Replacements in a nanobody designed against a molybdenum cofactor cytidylyltransferase

The starting design was a 115-residue nanobody (VHH), modelled with its CDRs and part of its framework against a largely nonpolar patch of molybdenum cofactor cytidylyltransferase from an unclassified Sphingomonas. Nothing here was measured; every structure and outcome was computed.

Target, possibly a single domain of the enzyme: MAAAGGIETIMVAAGRSRRMGAVNKLLLPVDGVPMVRHSAMLHLRIASPVSVVIGADDHAAADALAGLDIRLIANHDVDAGQQQSVRIGLAAADLNGRGLMIALADQPLLDAADLEALIAFFDAQGGTHICVPRHKGVRGNPVLFPTALIRPLRAEAGALSLRHFIDSHPEQMVWFEAGNDHFTRDIDTPEDVVRILGVAVSGD

Starting design: QVQLVESGGGLVQAGGSLRLSCAASGFTLGNYYNAWYRQAPGKEREWVAAIWAGLDFTKYADSVKGRFTISRDNAKNTVYLQMNSLKPEDTAVYYCYVVGPDAYWGQGTQVTVSA

Modelled complex:
């Protein structure tokens, strides 16, 4: 399967869960496993290598990922925001394949068919455009980048934002119109846990 | 030393009841996520019920809805699972799981339901 061997994933999982109180959302169960592990296992089915960026002090998330064939990367400055985690992951990326997927760890409704559809769309565009998922006008994640576009960006130091790059280069991106809301539903609040994990855990 | 200790398991006939307890020591349960899991011989560990007291949040697996009730006693730092109308397929080791800044598993308590 040529398509699966050519995608690399960087999963950012270092964000603080301030709106989740004292609960580390990465450890909330999805189908009986911690959410961060569930998300990493998903990407291992469709990408190689898979890197997961966690907060340096998040030992519980590190433990939840133990034994997986992933690259675990520590972010020592989690207060600098998600962009810092992306920069750290990108600095360590191989970029040997055709595409780089920038993913979140808190989208438990995504499945392998969703990611395969995004990759197939990317390939149908010739593998030359940034593919951004969208559902009913709402932008989602993960975003799939051509390696050729990402490689020069890694060489730039400083405050590079991939979001800003996409917004500044609309001619190099295409929308992937998802047939479902899996790409746009993440867990950030306790209300999200009720709405999303109730479905994912119970099969309601 | 942080511990979760389950108790209250045992042998019971089908249709009977048991109440499991999960007592936390070394930390306060607070507004944490609390869940019960179970694992039958040769099967994967499965989620049974959860409570997140600060959110008035309780959820149950379809296989136990209406028969099991999860609850918490903050004064005793303990989570309970009341299991009524027990069936042989409820036979399993039951584990307590708590998520706060870290996650903790208990060591498990055996429940055996005879026909």
């Amino acid at each position: 399967m040529a398509a699966a061997g050519g995608i690399e994933t960087i999963m950012v999982a270092a964000g603080r869960s301030r709106r989740m109180g004292a609960v580390n959302k990465l450890l909330l169960p999805v189908d009986g496993v911690p959410m961060v592990r569930h998300s990493a296992m998903l990407h291992l089915r469709i990408a190689s290598p898979v890197s997961v960026v966690i907060g340096a002090d998040d030992h519980a998330a590190a433990d939840a990922l133990a034994g997986l064939d992933i690259r675990l990367i520590a972010n020592h400055d989690v207060d600098a925001g998600q962009q810092q985690s992306v920069r750290i992951g990108l600095a360590a990326a191989d970029l040997n394949g055709r595409g780089l997927m920038i993913a979140l760890a808190d989208q438990p409704l995504l499945d392998a068919a969703d990611l395969e559809a995004l990759i197939a769309f990317f390939d149908a565009q010739g593998g030359t455009h940034i593919c951004v998922p969208r559902h009913k006008g709402v932008r989602g994640n993960p975003v799939l980048f051509p390696t050729a576009l990402i490689r020069p960006l890694r060489a730039e130091a400083g405050a590079l934002s991939l979001r800003h790059f996409i917004d500044s280069h609309p001619e190099q991106m295409v929308w992937f119109e998802a047939g479902n809301d899996h790409f746009t539903r993440d867990i950030d609040t306790p209300e999200d846990v009720v709405r999303i994990l109730g479905v994912a855990v119970s099969g309601d | 030393q942080v511990q979760l200790v389950e108790s209250g398991g045992g042998l019971v006939q089908a249709g009977g009841s048991l109440r499991l307890s999960c007592a936390a020591s070394g930390f306060t349960l607070g507004n944490y996520y609390n869940a019960w899991y179970r694992q039958a011989p040769g099967k994967e560990r499965e989620w049974v019920a959860a409570i997140w007291a600060g959110l008035d949040f309780t959820k149950y697996a379809d296989s136990v809805k209406g028969r099991f009730t999860i609850s918490r006693d903050n004064a005793k730092n303990t989570v309970y699972l009341q299991m009524n109308s027990l069936k042989p397929e409820d036979t399993a080791v039951y584990y307590c799981y708590v998520v706060g800044p870290d996650a903790y598993w208990g060591q498990g308590t055996q429940v055996t339901v005879s026909a």

Residues are numbered sequentially along each chain, without an antibody numbering scheme. CDR1 and CDR3 mainly covered target residues A22 to P29, where binder Y97 and G100 hydrogen-bonded to the backbone of target L27 and N24, respectively. In CDR2, W52 reached from target M20 to V193, while L55 and F57 rested on target P190 and V194. Framework Y37 and W47 added nonpolar contacts. Each step modified the best design so far, called the reference.

Step 1. The binder with Y to I at position 97 was predicted to be a stronger hit than the starting design. This CDR3 residue lost its hydrogen bond to the target L27 backbone and lay against target P29 instead. The nanobody shifted, moving binder Y33 off target P29 and onto V23 and V193. That repacking may have outweighed both the lost bond and a new approach of like charges, binder E44 and target D31. The variant became the reference.

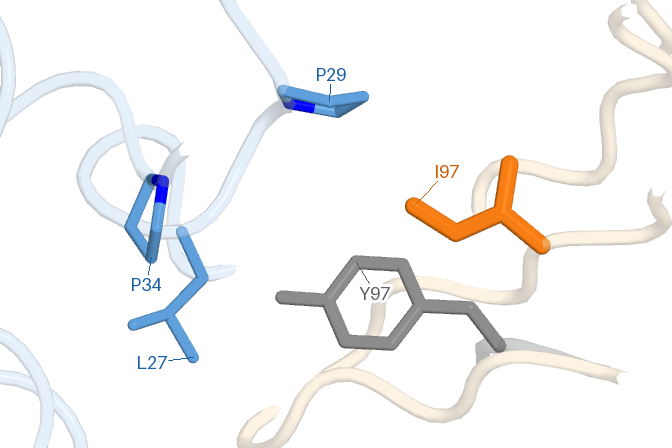
Y to I at position 97 beside target L27, P29 and P34, with the old side chain gray, the new one orange and target residues blue. Here and below, any dashes link polar atoms that lie close in one sampled model; some don't hold up in repeat predictions, and the text doesn't count them.

Step 2. With Y to V at position 33, the nanobody was expected to bind more loosely. The smaller CDR1 side chain kept target V23 and L28 but no longer reached V193, and binder V99 and W105 also lost contacts. A ring probably filled this space better. The reference was retained.

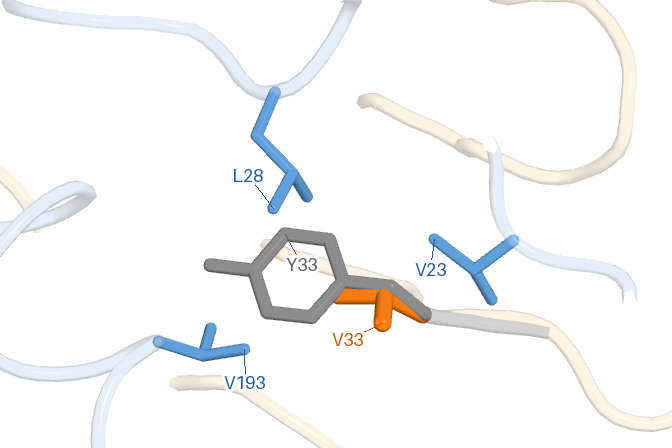
Y to V at position 33, with target V23, L28 and V193.

Step 3. Y to L at position 33 together with G to L at position 100 was predicted to weaken binding greatly, and was discarded. No reliable placement emerged. Binder Y33 had covered target V23, L28 and V193, and G100 had bonded to the target N24 backbone, where a bulky side chain may have been hard to accommodate.

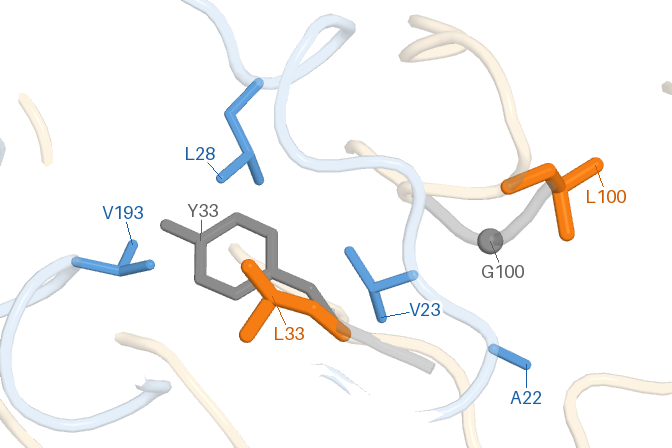
Y to L at position 33 and G to L at position 100, overlaid on the reference pose near target A22, V23, L28 and V193.

Step 4. The binder with V to Y at position 99 and P to D at position 101 was a far weaker predicted hit, and was set aside. Its position on the target was uncertain. Binder V99 had nestled among target V23, L27 and L28, possibly too tight a space for tyrosine, although losing the rigidity of P101 could also have mattered.

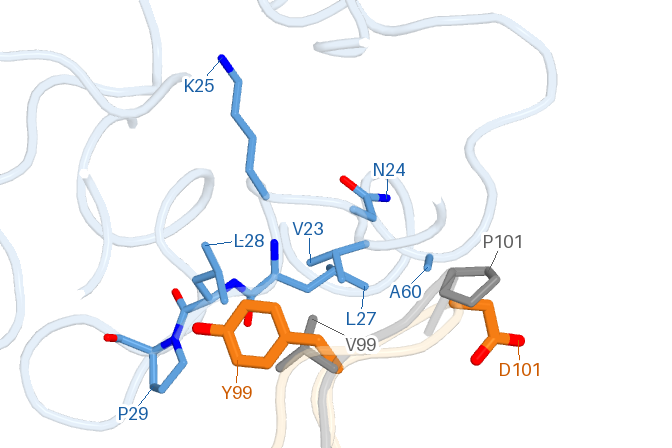
V to Y at position 99 and P to D at position 101, overlaid on the reference pose near target V23, N24, L27 and L28.

Step 5. With Y to L at position 33 and P to N at position 101, modelled binding was looser, and the reference stood. Binder L33 only grazed target V23, L28 and V193, which tyrosine had covered. Binder N101 gained a backbone hydrogen bond to target A22, apparently too little to compensate. The milder loss than in step 3 suggested that L100 had added to the damage there.

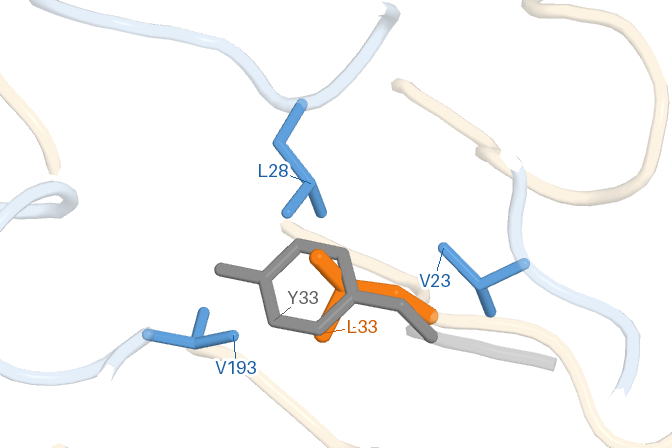
Y to L at position 33, with target V23, L28 and V193.

Step 6. F to D at position 57 with K to N at position 59 was expected to weaken binding sharply, and was not kept. The complex could not be modelled reliably. Binder F57 had lain across target P190, E191 and V194, and K59 against V194. Aspartate would have brought negative charge to nonpolar surface beside the acidic E191, a plausible contributor.

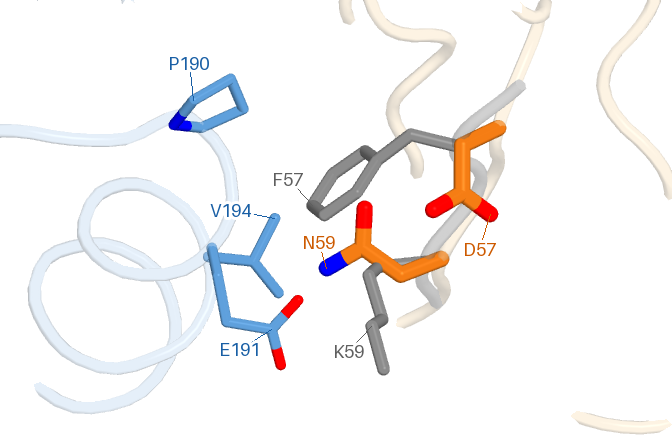
F to D at position 57 and K to N at position 59, overlaid on the reference pose near target P190, E191 and V194.

Step 7. The binder with W to Q at position 52 and F to H at position 57 was predicted to be a much weaker hit, and was dropped. It found no dependable orientation. The original CDR2 rings had covered target M20, V23 and the P190 to V194 stretch, which smaller, more polar side chains would probably shield poorly.

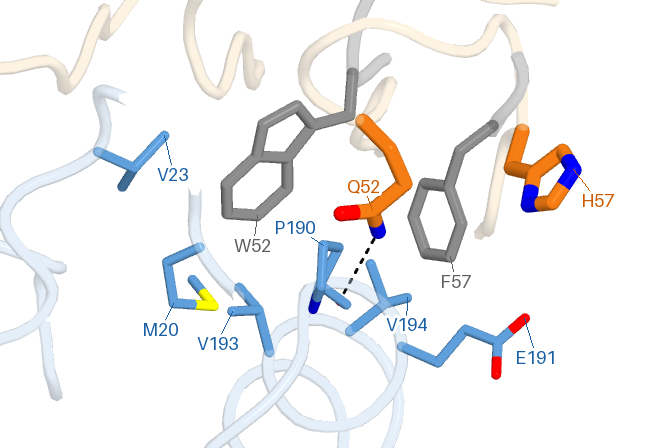
W to Q at position 52 and F to H at position 57, with target M20, V23, P190, V193 and V194.

Step 8. With Y to F at position 33 and L to F at position 55, the nanobody was predicted to bind more tightly. Binder F33 kept target L28 and V193, left V23, and reached P29 and L197. Binder F55 added target M20 to the P190 contact of leucine. Binder F57 moved from target E191 toward V193 and L197, and binder E44 no longer approached target D31. Fuller nonpolar coverage was the likely benefit, though neither replacement was tested alone. Both entered the reference.

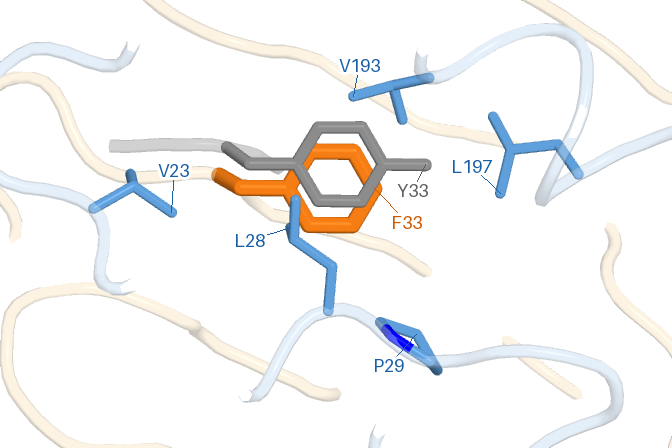
Y to F at position 33, with target V23, L28, P29, V193 and L197.

Step 9. I to Y at position 97 with D to S at position 102 was computed to strengthen binding. The restored tyrosine regained its hydrogen bond to the target L27 backbone while keeping P29, and binder W52 gained target L28. Serine, like aspartate, only skimmed target L27 and A60. Tyrosine may have suited the remodelled interface better than the one in step 1, but removal of the charge at position 102 could also have contributed. Both were carried forward.

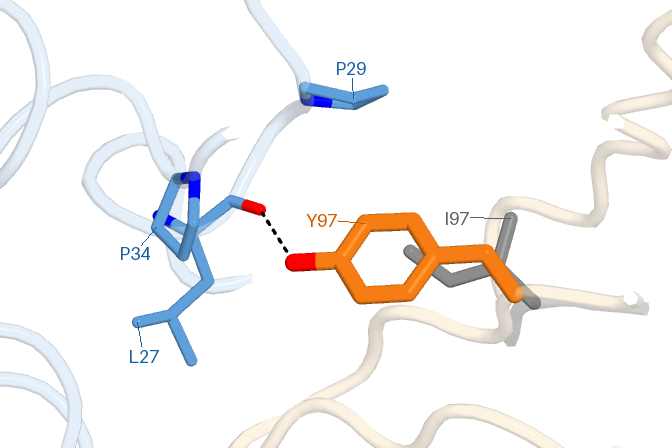
I to Y at position 97, with target L27, P29 and P34.

Step 10. The binder with F to I at position 55 and G to T at position 100 was a far weaker predicted hit, and was not adopted. Binder I55 kept target P190 but lost M20, and binder W47, F57 and K59 lost contacts with target L197, P190 and V194, respectively. Binder T100 preserved the bond to target N24, and P101 gained contacts, so the loss seemed to lie mainly around CDR2, whichever replacement caused it.

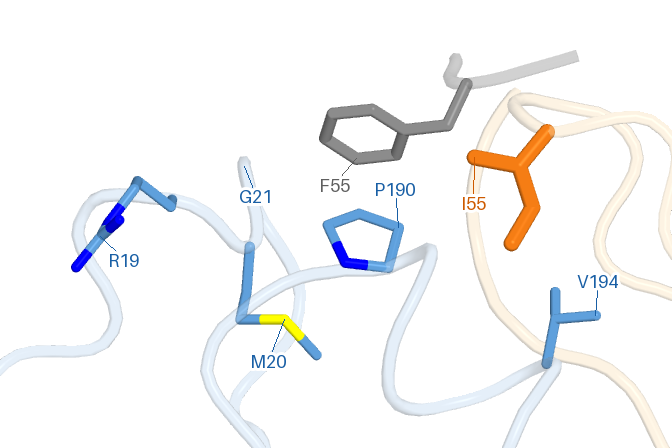
F to I at position 55, with target M20, P190 and V194.

Step 11. With Y to F at position 32 and G to S at position 100, predicted binding was looser, leaving the reference unchanged. Binder F32 added target V23 to its A22 contact, and S100 kept the bond to target N24. Apart from binder W52 losing target V193, the contacts offered little explanation.

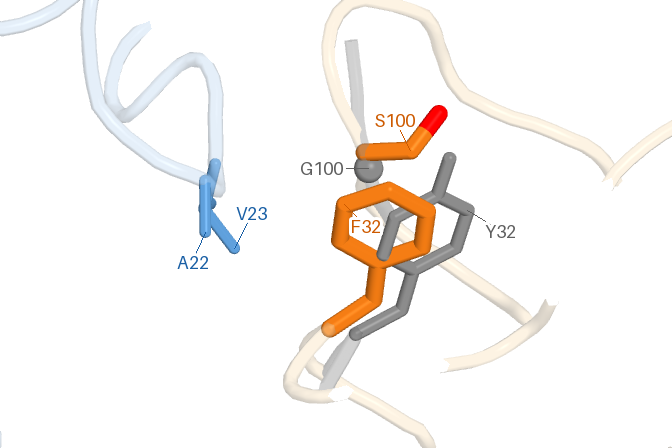
Y to F at position 32 and G to S at position 100, with target A22 and V23.

Step 12. F to Y at position 33 with W to F at position 52 was expected to weaken binding severely, and was discarded. No trustworthy arrangement was obtained. Binder F33 had rested on target L28 and P29, while W52 had spanned M20, V23, L28, P190 and V193. Because earlier references had accommodated Y33, the smaller ring at position 52 was the likelier, but unproven, cause.

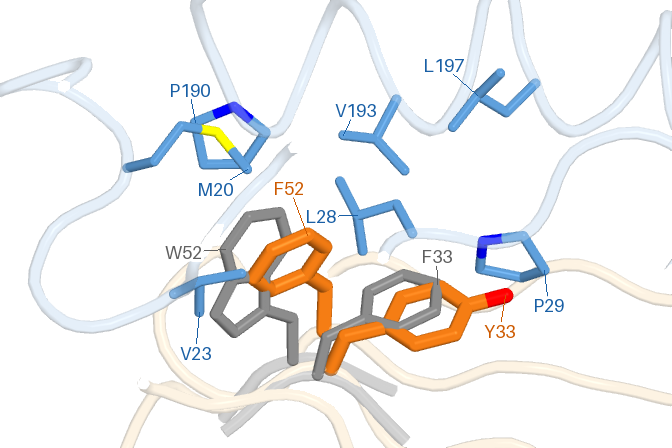
F to Y at position 33 and W to F at position 52, with target M20, V23, L28, P29 and V193.

Step 13. The binder with Y to V at position 32 and F to I at position 55 was predicted to be a weaker hit, and was set aside. Binder V32 left target A22 and only brushed V23, I55 again missed target M20, and W52 lost target L28. Shorter reach plausibly explained the decline, and its smaller size hinted that T100 had contributed in step 10.

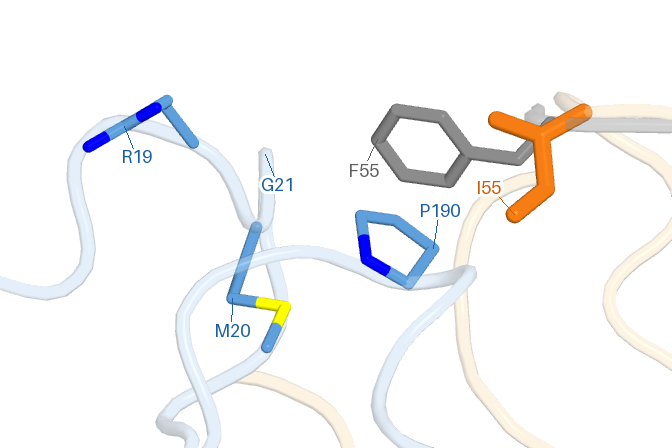
F to I at position 55, with target R19, M20, G21 and P190.

Step 14. With V to Q at position 99, modelled binding was far looser, and the reference was retained. The nanobody could not be placed with confidence. This lone replacement put a longer, polar side chain where valine had fitted among target V23, L27 and L28, which probably offered an amide neither room nor good partners.

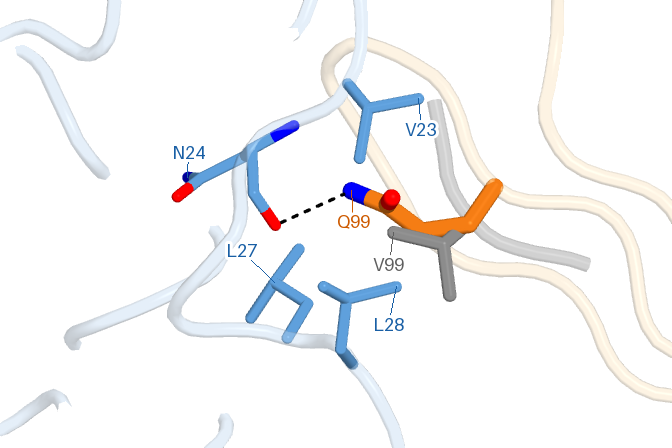
V to Q at position 99, with target V23, N24, L27 and L28.

Step 15. V to L at position 99 with G to R at position 100 was predicted to weaken binding greatly, and was dropped. The binding geometry was again uncertain. Leucine remained nonpolar but may have crowded target V23, L27 and L28, while arginine added bulk and charge where glycine had bonded to target N24.

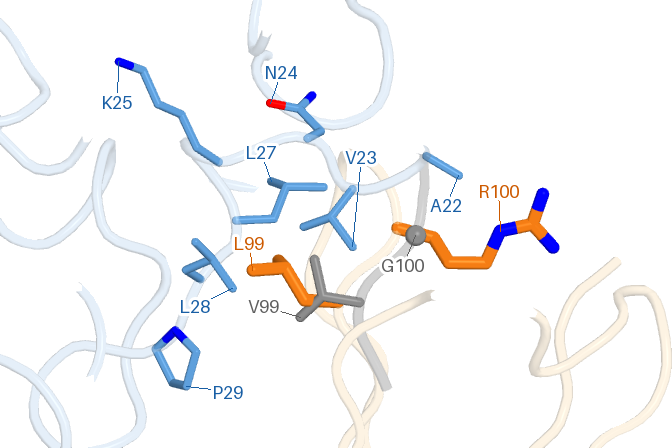
V to L at position 99 and G to R at position 100, overlaid on the reference pose near target V23, N24, L27 and L28.

Step 16. The binder with F to M at position 55 and G to P at position 100 was a much weaker predicted hit, and was not kept. No reliable complex resulted. Methionine removed the ring lying on target M20 and P190. Proline, which restricts the backbone and lacks an amide hydrogen, may have disrupted the bond to target N24.

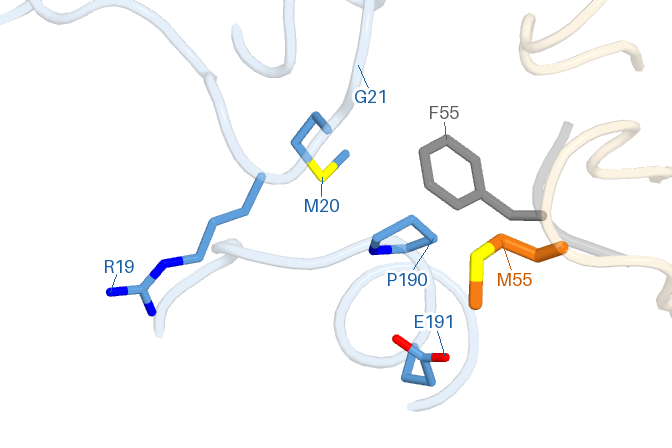
F to M at position 55, with target M20, P190 and E191.

Step 17. With F to W at position 55 and P to L at position 101, the nanobody was expected to bind more loosely, and the reference stood. Despite its size, binder W55 kept target P190 but lost M20, suggesting that shape mattered more than bulk. Binder L101 reached target R19, without a net benefit for the pair.

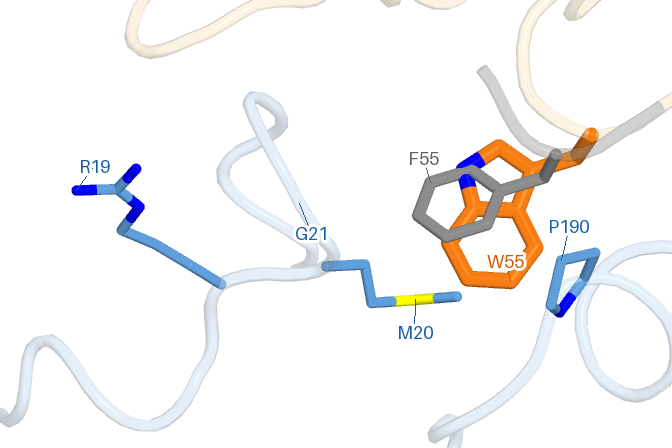
F to W at position 55, with target R19, M20 and P190.

Step 18. F to Q at position 57 with S to T at position 102 was computed to weaken binding sharply, and was discarded. Binder Q57 kept target V194 but lost P190, V193 and L197; the nanobody shifted, and F55 left target M20. Binder T102 remained as peripheral as serine, making the lost ring the more probable cause.

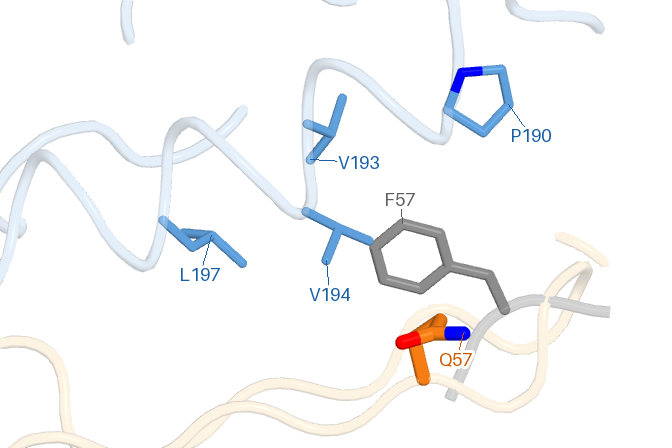
F to Q at position 57, with target P190, V193, V194 and L197.

The best design overall came from step 9. It differed from the start by Y to F at position 33, L to F at position 55 and D to S at position 102. It was predicted to bind far better than the start, with moderate confidence in the modelled interface.

Final design: QVQLVESGGGLVQAGGSLRLSCAASGFTLGNYFNAWYRQAPGKEREWVAAIWAGFDFTKYADSVKGRFTISRDNAKNTVYLQMNSLKPEDTAVYYCYVVGPSAYWGQGTQVTVSA

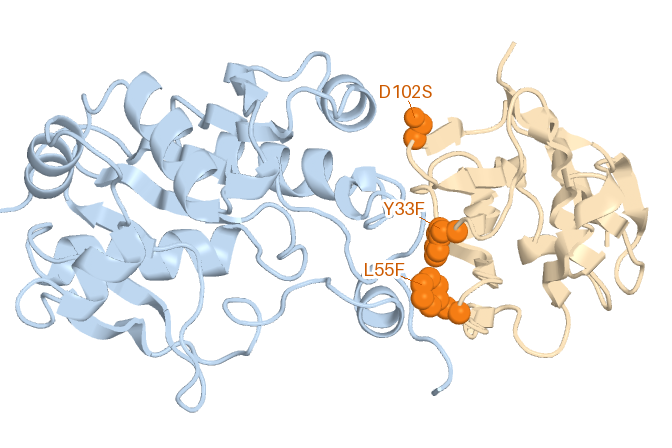
The whole final complex, with the target pale blue, the binder pale orange and the side chains that differed from the start as orange spheres.

The predictions favored a binder that bridged the target's M20 to P29 segment and its P190 to L197 helical surface with aromatic rings. These were F33 against target L28 and P29, W52 spanning both regions, F55 on target M20 and P190, and F57 along the helix. In CDR3 they favored a compact, nonpolar V99 among target V23, L27 and L28, and G100 close to the target N24 backbone. Position 97 accommodated isoleucine or tyrosine against target P29, with tyrosine also bonding to the L27 backbone, while position 102 stayed peripheral.

The predictions disfavored aliphatic residues at position 33, smaller or polar residues at 52 and 57, residues at 55 that missed target M20, larger or polar residues at 99, and any of the side chains tried at 100. Most of these preferences were inferred from paired replacements; only the penalties for valine at 33 and glutamine at 99 were seen in isolation.